An acidic protein surface poses a problem of water. Its carboxylates are already well solvated, and a partner that covers them must repay the lost hydration with matching charges, hydrogen bonds or nonpolar packing. The site considered here, on a DUF1902 domain-containing protein from Alphaproteobacteria, sets a β-strand beside a helix in which aspartates and glutamates mingle with aliphatic residues.

Target sequence: MSSYTVHARWDPTSATWWTDGEDIPGLTCQADSFEELVDVIFELGPELLRDNGIEPLGQSVEINVVAERRATACIAA

Starting design, a minibinder of 78 residues: MWRLRKVRIRKSEKSGKWQLDFFFTDENGNVQVFALSRFEEEPSEELVRKLREIAEKAFAENPDDPIEAFRKLREINV

This is the structural model for those sequences.
């Protein structure tokens, strides 16, 4: 069973979450929340894998979504 | 060369937000999809038409870099 790791990144300028299309080929998503992005990935990822001939119809796959968000914080009193 | 094949409007049942899926294909039948999940309400036909035109123009200007083309779509607040 194939496994895909999709990297989601927070863009502070737009205040949105992104994928960049590298892990599931051709899938680029943007959403306002991580939960929404995960939903999109699970809805479109399998469809795209099939449409590109990477996985056959009826195949089960594992999709792991990893979030990265960086922020600067101050150690205060 | 990537050409815009269709734009699909879909409501996420989990989040309740609407999204636009921009499907691009190349001459070999390969598919890329760019999904914008940002809309609290169903986007109007006029907004969808405008975004389609912007997407087509952005990909025509960046035929070898679809990620850069998609970044232009992200800059549109709706």
């Amino acid at each position: 069973m194939s496994s895909y790791t999709v990297h989601a990144r927070w863009d502070p300028t737009s205040a949105t979450w992104w994928t960049d299309g590298e892990d599931i080929p051709g899938l680029t998503c943007q959403a306002d929340s991580f939960e929404e992005l995960v939903d999109v990935i699970f809805e479109l990822g399998p469809e795209l894998l099939r449409d590109n001939g990477i996985e056959p119809l009826g195949q089960s796959v594992e999709i792991n979504v990893v979030a990265e968000r960086r922020a600067t914080a101050c150690i205060a009193a | 060369m990537w050409r815009l094949r269709k734009v699909r409007i879909r409501k996420s049942e989990k989040s309740g937000k609407w999204q636009l899926d921009f499907f691009f294909t190349d001459e070999n039948g390969n598919v890329q999809v760019f999904a914008l999940s940002r809309f609290e309400e169903e986007p109007s036909e006029e907004l969808v038409r405008k975004l389609r035109e912007i997407a087509e123009k952005a990909f025509a200007e960046n035929p070898d870099d679809p990620i850069e083309a998609f970044r232009k779509l992200r800059e549109i607040n709706v």

Every structure and outcome described here is computed, and none is a laboratory measurement.

At the start, the binder's third strand pairs with the target through backbone hydrogen bonds, from binder Val33, Ala35 and Ser37 to target Gly26, Thr28 and Gln30. Its first two strands face the acidic helix, and its second helix lies over target Trp18. Each trial mutates the template, meaning the best binder so far.

Trial 1 evaluates Ser15 to Tyr with Lys17 to Leu, and the result is a far looser predicted binder than the template. Both original residues rest against target Glu36, and Lys17 forms salt bridges with it and with target Asp32. Leucine cannot supply that charge, but the mutant has no reliable modelled placement, so the cause remains uncertain. Neither mutation is kept.

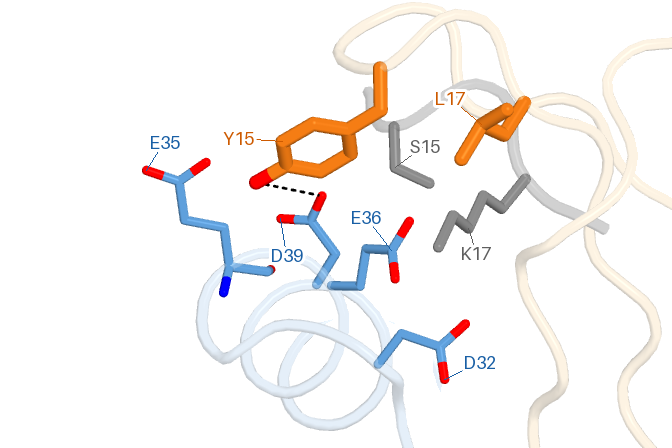
Ser15 to Tyr and Lys17 to Leu, with old side chains in gray, new ones in orange, and target Asp32, Glu35, Glu36 and Asp39 in blue. Here and below, any dashes link polar atoms that lie close in one sampled model; the text follows the consensus of the predictions, so the two can differ.

With Phe34 to Trp, Arg38 to Lys and Phe70 to Trp introduced in trial 2, predicted affinity holds about steady. Trp70 keeps the packing against target Trp18 and Thr28, reaches Thr19 and hydrogen-bonds to Thr28. Trp34, however, only grazes Thr28, where phenylalanine packs properly, and position 38 is marginal with either side chain. Gains and losses may cancel, and the template is unchanged.

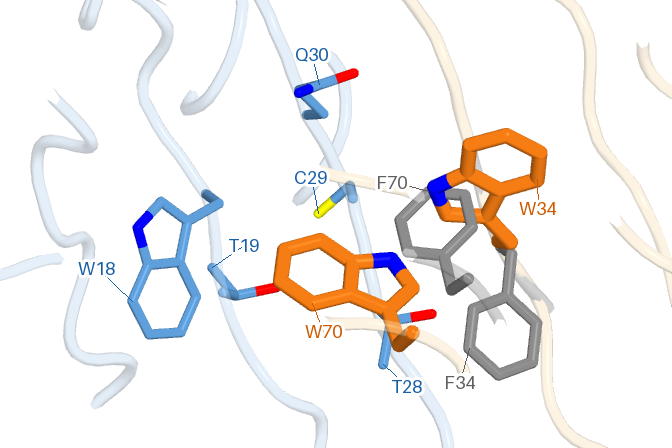
Phe70 to Trp and Phe34 to Trp beside target Trp18, Thr19 and Thr28.

In trial 3, the binder bearing Arg8 to His and Lys14 to Leu is predicted to stick about as well as the template. Position 8 loses its salt bridge to target Glu47, while Leu14 packs against target Glu35 as well as Asp39. New hydrogen bonds from binder Ser15 and Gln19 to the acidic helix may compensate for the bridge. The mutations are not adopted.

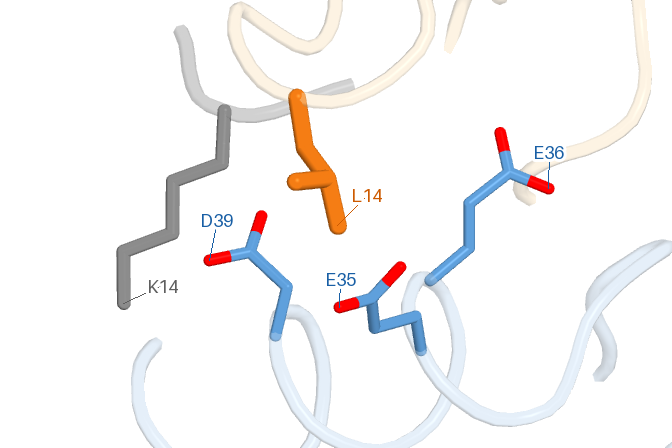
Lys14 to Leu beside target Glu35, Glu36 and Asp39.

Owing to Phe34 to Tyr and Phe70 to Trp, the modelled complex of trial 4 strengthens. The mutated side chains do little to explain this: Tyr34 lies on target Thr28 as phenylalanine does, and Trp70 merely brushes target Trp18. The visible gain is at binder Arg38, which settles against target Thr16, Gln30 and Asp32, so the benefit may be indirect. This design becomes the template.

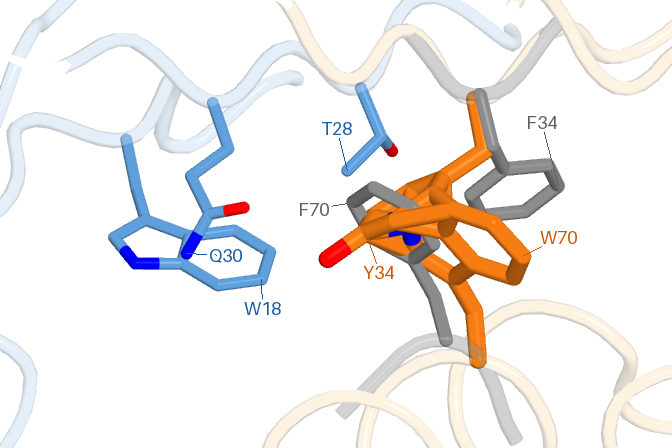
Phe70 to Trp and Phe34 to Tyr beside target Trp18, Thr28 and Gln30.

Trial 5 makes Lys17 to Ala, Ala35 to Ile and Arg74 to Ala: predicted binding goes down steeply. In the template, Lys17 pairs with target Asp32 and Glu36, Arg74 pairs with target Asp11, and the methyl of Ala35 sits against target Cys29. No dependable complex emerges for the mutant, which is discarded. Lost charge and crowding between the paired strands are both plausible causes.

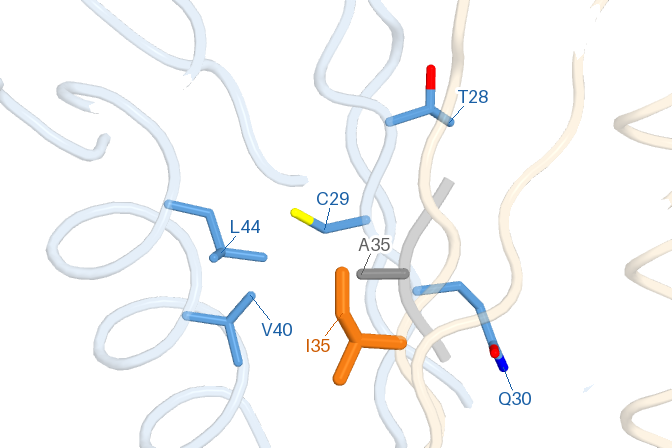
Ala35 to Ile among target Thr28, Cys29, Gln30, Val40 and Leu44.

With Lys17 to Leu and Gln19 to Tyr in trial 6, the binder's predicted hold loosens. Leu17 still touches target Glu36 but forfeits the salt bridges. Tyr19 engages more than glutamine does, packing against target Val40 and bonding to the Glu36 backbone. That apparently cannot offset the lost charge and a lost backbone bond between binder Ser37 and target Gln30. The template stands.

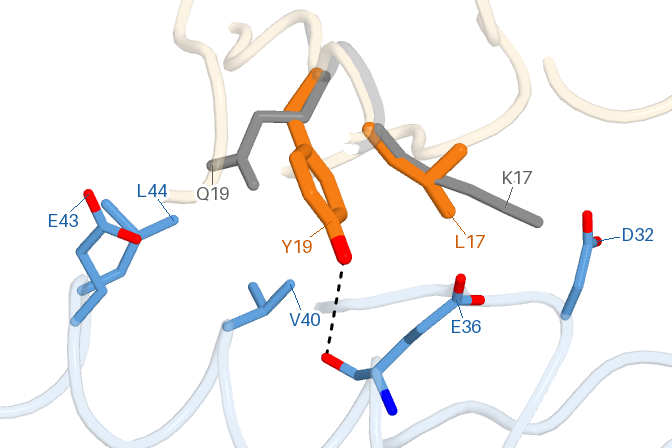
Lys17 to Leu and Gln19 to Tyr beside target Asp32, Glu36, Val40 and Glu43.

Trial 7 tests Ser15 to Lys with Val33 to Ile, and yields a looser predicted binder. Lys15 gains a salt bridge to target Glu35. Valine at 33 nestles among target Leu27, Leu44 and Leu48, whereas isoleucine preserves the backbone bonds but packs only against Leu48. A larger hydrophobic residue thus seems to fit this cluster less well. Both mutations are dropped.

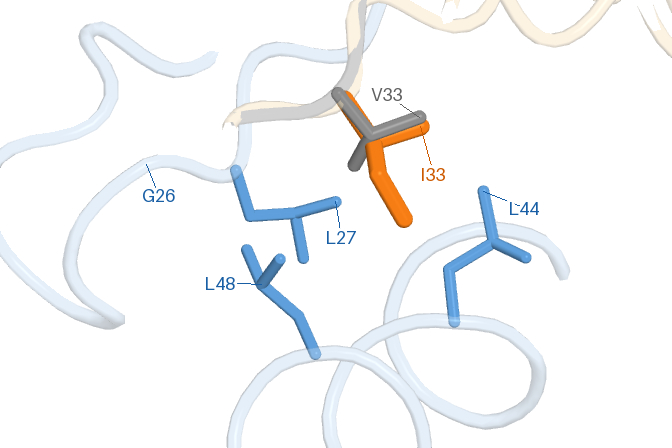
Val33 to Ile among target Gly26, Leu27, Leu44 and Leu48.

Once trial 8 introduces Lys17 to Arg, Tyr34 to Asp and Arg38 to Lys, computed affinity falls. Arg17 retains the bridge to target Asp32 but not that to Glu36. Asp34 exchanges ring packing on target Thr28 for a hydrogen bond, and brings negative charge toward an acidic partner. Lys38 holds target Gln30 but lets go of Thr16 and Asp32. Any of these could contribute, and none is carried forward.

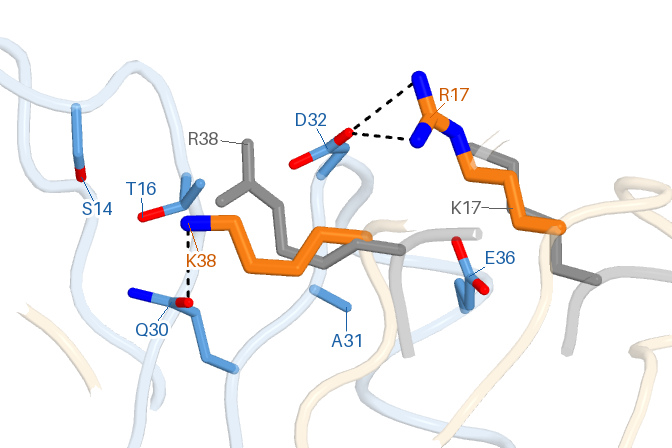
Arg38 to Lys and Lys17 to Arg beside target Thr16, Gln30, Asp32 and Glu36.

The binder of trial 9, bearing Phe23 to Ser and Ala35 to Thr, is expected to stick far worse than the template. Ser23 gives up a faint contact with target Glu47. Thr35 maintains the strand pairing, but its side chain meets target Val40 and Leu44 instead of Cys29. A branched residue may wedge against the target helix, or losing the phenyl ring may unsettle the binder's own fold. The template is retained.

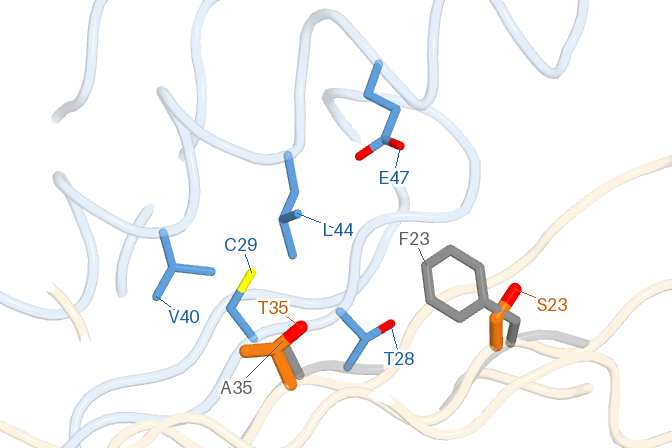
Ala35 to Thr and Phe23 to Ser beside target Cys29, Val40, Leu44 and Glu47.

Through Val31 to Tyr, Val33 to Ile and Arg74 to Leu, the modelled complex of trial 10 weakens. Tyr31 loses valine's contact with target Leu48, and Ile33 again misses target Leu27 and Leu44. Leu74 moves to target Gln30, abandoning arginine's salt bridge to Asp11 and its packing on Trp18. Poorer coverage of the target's leucines is a likely factor, as in trial 7. The design is set aside.

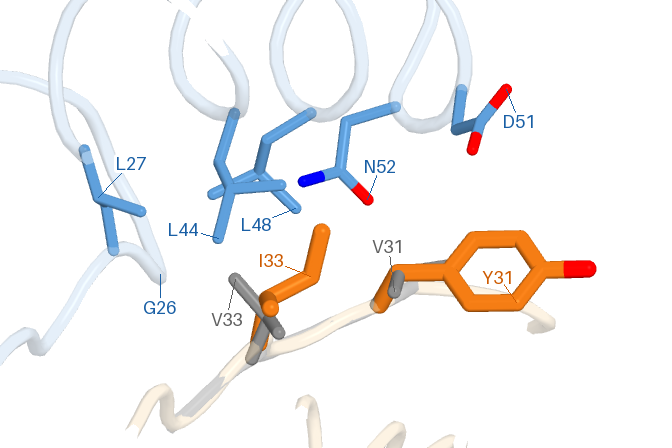
Val33 to Ile and Val31 to Tyr beside target Leu27, Leu44, Leu48 and Asp51.

Trial 11 combines Ala35 to Leu with Arg38 to Tyr: predicted binding drops sharply. The mutations replace the small group facing target Cys29 and remove the cation paired with target Asp32. The binder cannot be placed with confidence, so its new contacts are unknown, although the result again suggests limited room at position 35. The template remains.

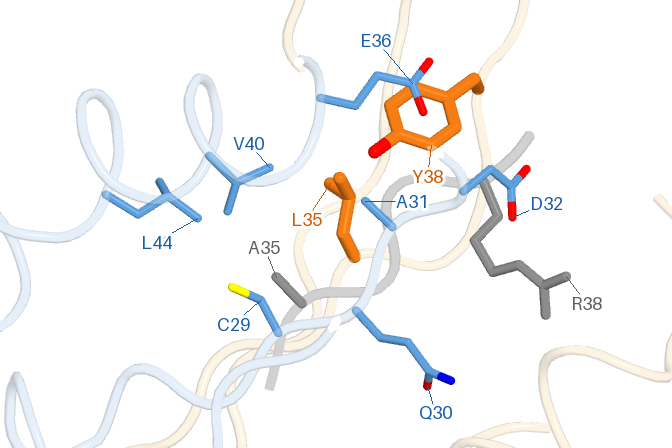
Ala35 to Leu and Arg38 to Tyr beside target Cys29, Gln30, Asp32 and Val40.

With Val33 to Arg, Tyr34 to Thr and Arg38 to Leu in trial 12, the computed hold slackens. Arg33 forms salt bridges to target Glu47 and Asp51 but leaves Leu27 and Leu44. Thr34 hydrogen-bonds to target Thr28 in place of packing, and Leu38 lies on target Gln30 and Ala31 without the bridge to Asp32. The new ion pairs appear not to repay what is surrendered, and the mutations are rejected.

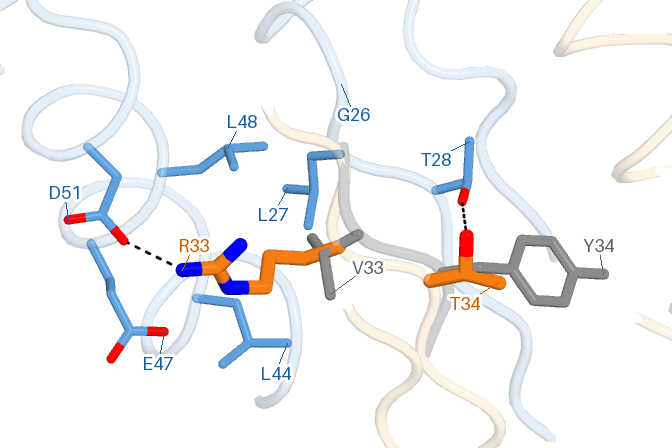
Val33 to Arg and Tyr34 to Thr beside target Leu27, Thr28, Leu44, Glu47 and Asp51.

Trial 13 evaluates Ser12 to Asn, Gln19 to Arg and Ile67 to Tyr, and the result is a tighter predicted binder. Asn12 trades a hydrogen bond to target Glu43 for bonds to Glu36 and Asp39. Arg19 takes up Glu43 in a salt bridge and packs against target Val40 and Leu44, all of which glutamine only skims. Arginine plausibly suits this mixed surface because it carries its charge on an aliphatic stem. Tyr67 adds packing against target Gly21. The credit cannot be divided, and all three mutations enter the template.

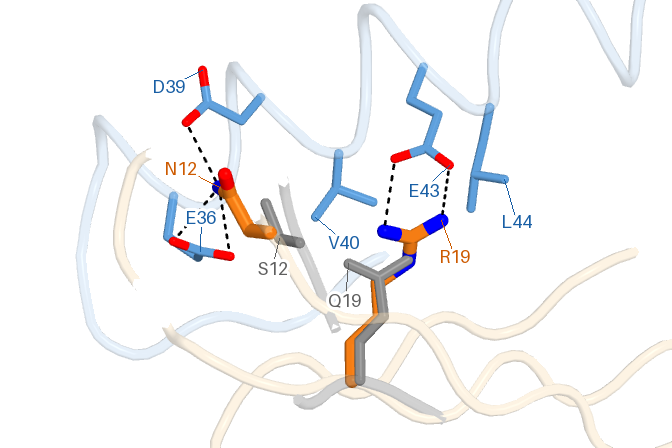
Gln19 to Arg and Ser12 to Asn beside target Glu36, Asp39, Val40, Glu43 and Leu44.

With Asn30 to Leu, Ala35 to Ile and Arg38 to His introduced in trial 14, predicted affinity falls a long way. Leu30 gains packing against target Pro25 and Asn52, but His38 scarcely reaches target Asp32. Ile35 touches more of the target than alanine does, yet loses the backbone bonds to target Thr28 and Gln30, as though its bulk pries the strands apart. Nothing is kept.

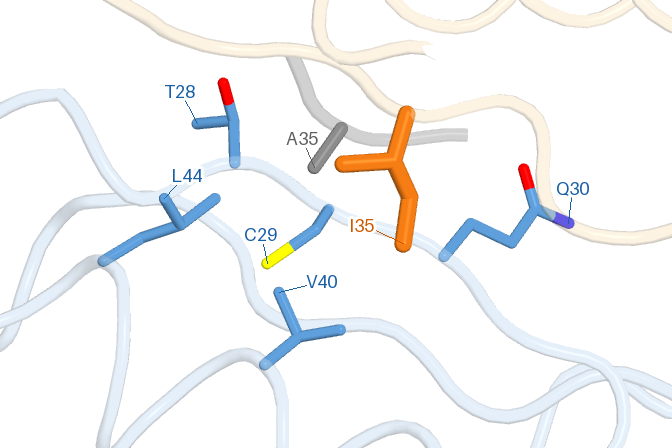
Ala35 to Ile beside target Thr28, Cys29, Gln30 and Val40.

In trial 15, the binder bearing Lys17 to Arg, Gln32 to Tyr and Glu75 to Arg is predicted to stick better than the template. Lys17 by now only packs against target Glu36, and arginine adds a salt bridge to Asp32. Tyr32 extends from target Gly26 to Thr28, to which it hydrogen-bonds. Arg75 just brushes target Asp11 and Thr13, though reversing a negative charge may help near an acidic protein. Since Arg17 also occurs in trial 8, its company evidently matters. This design is the new template.

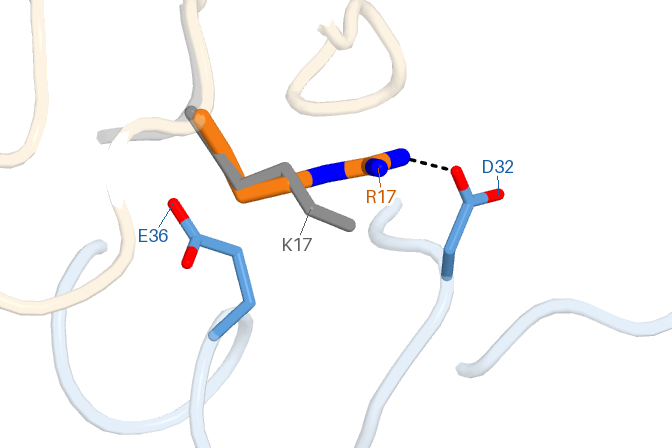
Lys17 to Arg beside target Asp32 and Glu36.

Owing to Asp21 to Glu and Arg38 to Lys, the modelled complex of trial 16 weakens. Glu21 presses more closely on target Leu44, an unpromising neighbour for a carboxylate. Lys38 retains only target Thr16, losing Gln30 and the salt bridge to Asp32. The broad guanidinium of arginine seems to span this patch better than an amine. The same mutation passes without net cost in trial 2, but there Arg38 is hardly engaged. The template stays.

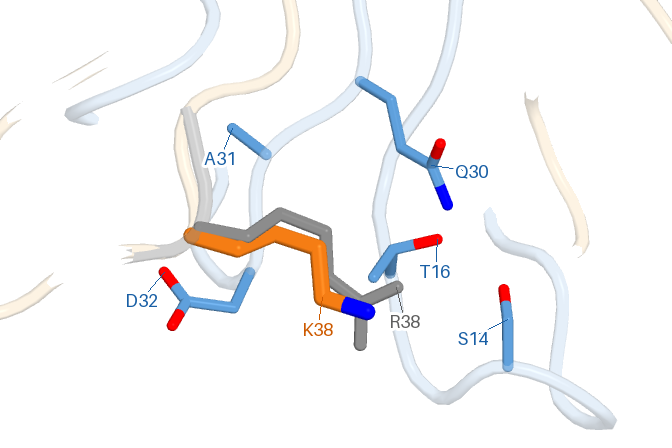
Arg38 to Lys beside target Thr16, Gln30 and Asp32.

Trial 17 makes Glu42 to Lys, Arg49 to Glu and Pro66 to Val: predicted binding goes down. None of these positions has a lasting contact with the target before or after, so direct contacts give no explanation. Binder Tyr67 does lose a hydrogen bond to the backbone of target Gly26, which could reflect a shift in the binder's second helix. The mutations are not retained.

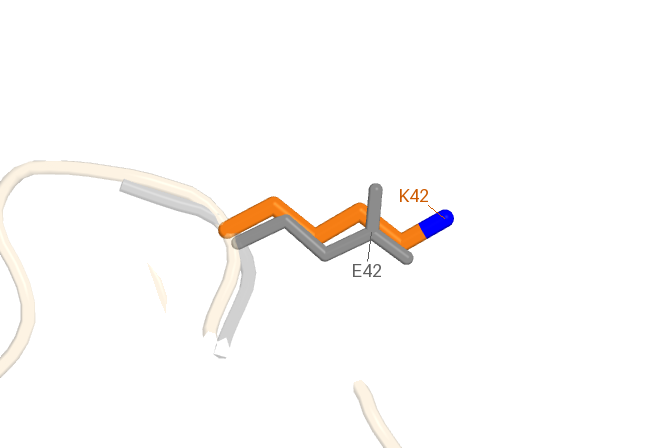
Glu42 to Lys, with no target residue near enough to be drawn.

With Lys14 to Glu, Arg19 to Met and Arg75 to Ile in trial 18, the predicted hold loosens greatly. Glu14 puts a like charge beside target Asp39, where lysine makes a salt bridge. Met19 loses the bridge to target Glu43 and most of the packing on Val40, and Ile75 falls out of contact. Each mutation removes a cation, which points to charge complementarity as the likely loss. The template is unchanged.

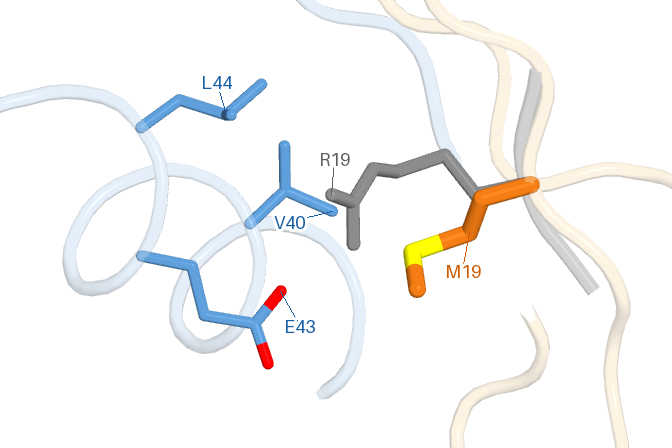
Arg19 to Met beside target Val40, Glu43 and Leu44.

The best design overall is that of trial 15, which has a confidently modelled interface and is predicted to bind far better than the start. It carries Ser12 to Asn, Lys17 to Arg, Gln19 to Arg, Gln32 to Tyr, Phe34 to Tyr, Ile67 to Tyr, Phe70 to Trp and Glu75 to Arg.

Final sequence: MWRLRKVRIRKNEKSGRWRLDFFFTDENGNVYVYALSRFEEEPSEELVRKLREIAEKAFAENPDDPYEAWRKLRRINV

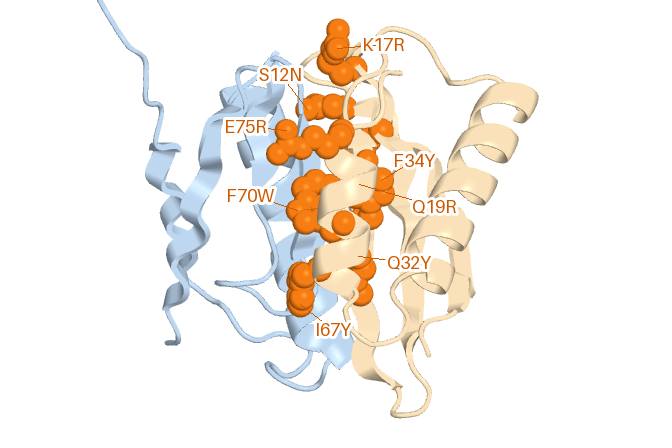
The whole final complex, with the target in pale blue, the binder in pale orange and side chains that differ from the start as orange spheres.

The predictions favor a binder built on backbone pairing from positions 33, 35 and 37 to target Gly26, Thr28 and Gln30, with compact side chains along the seam: alanine at 35 against target Cys29, and valines at 31 and 33 against the target's leucines. Around this core they favor cations and hydrogen-bond donors. Binder Arg17 and Arg38 meet target Asp32, Arg10 and Arg19 meet target Glu43, and Asn12, Lys14 and Ser15 share target Glu36 and Asp39. Aromatic residues at binder positions 32, 34, 67 and 70 suit the face around target Trp18 and Thr28.

Because the mutations come in groups, each preference is an inference. The most consistent warning is against enlarging binder Ala35, which always accompanies a large predicted loss. The predictions also disfavor larger residues at 33, uncharged residues at 17, replacement of an engaged Arg38, and acidic side chains facing the target's carboxylates.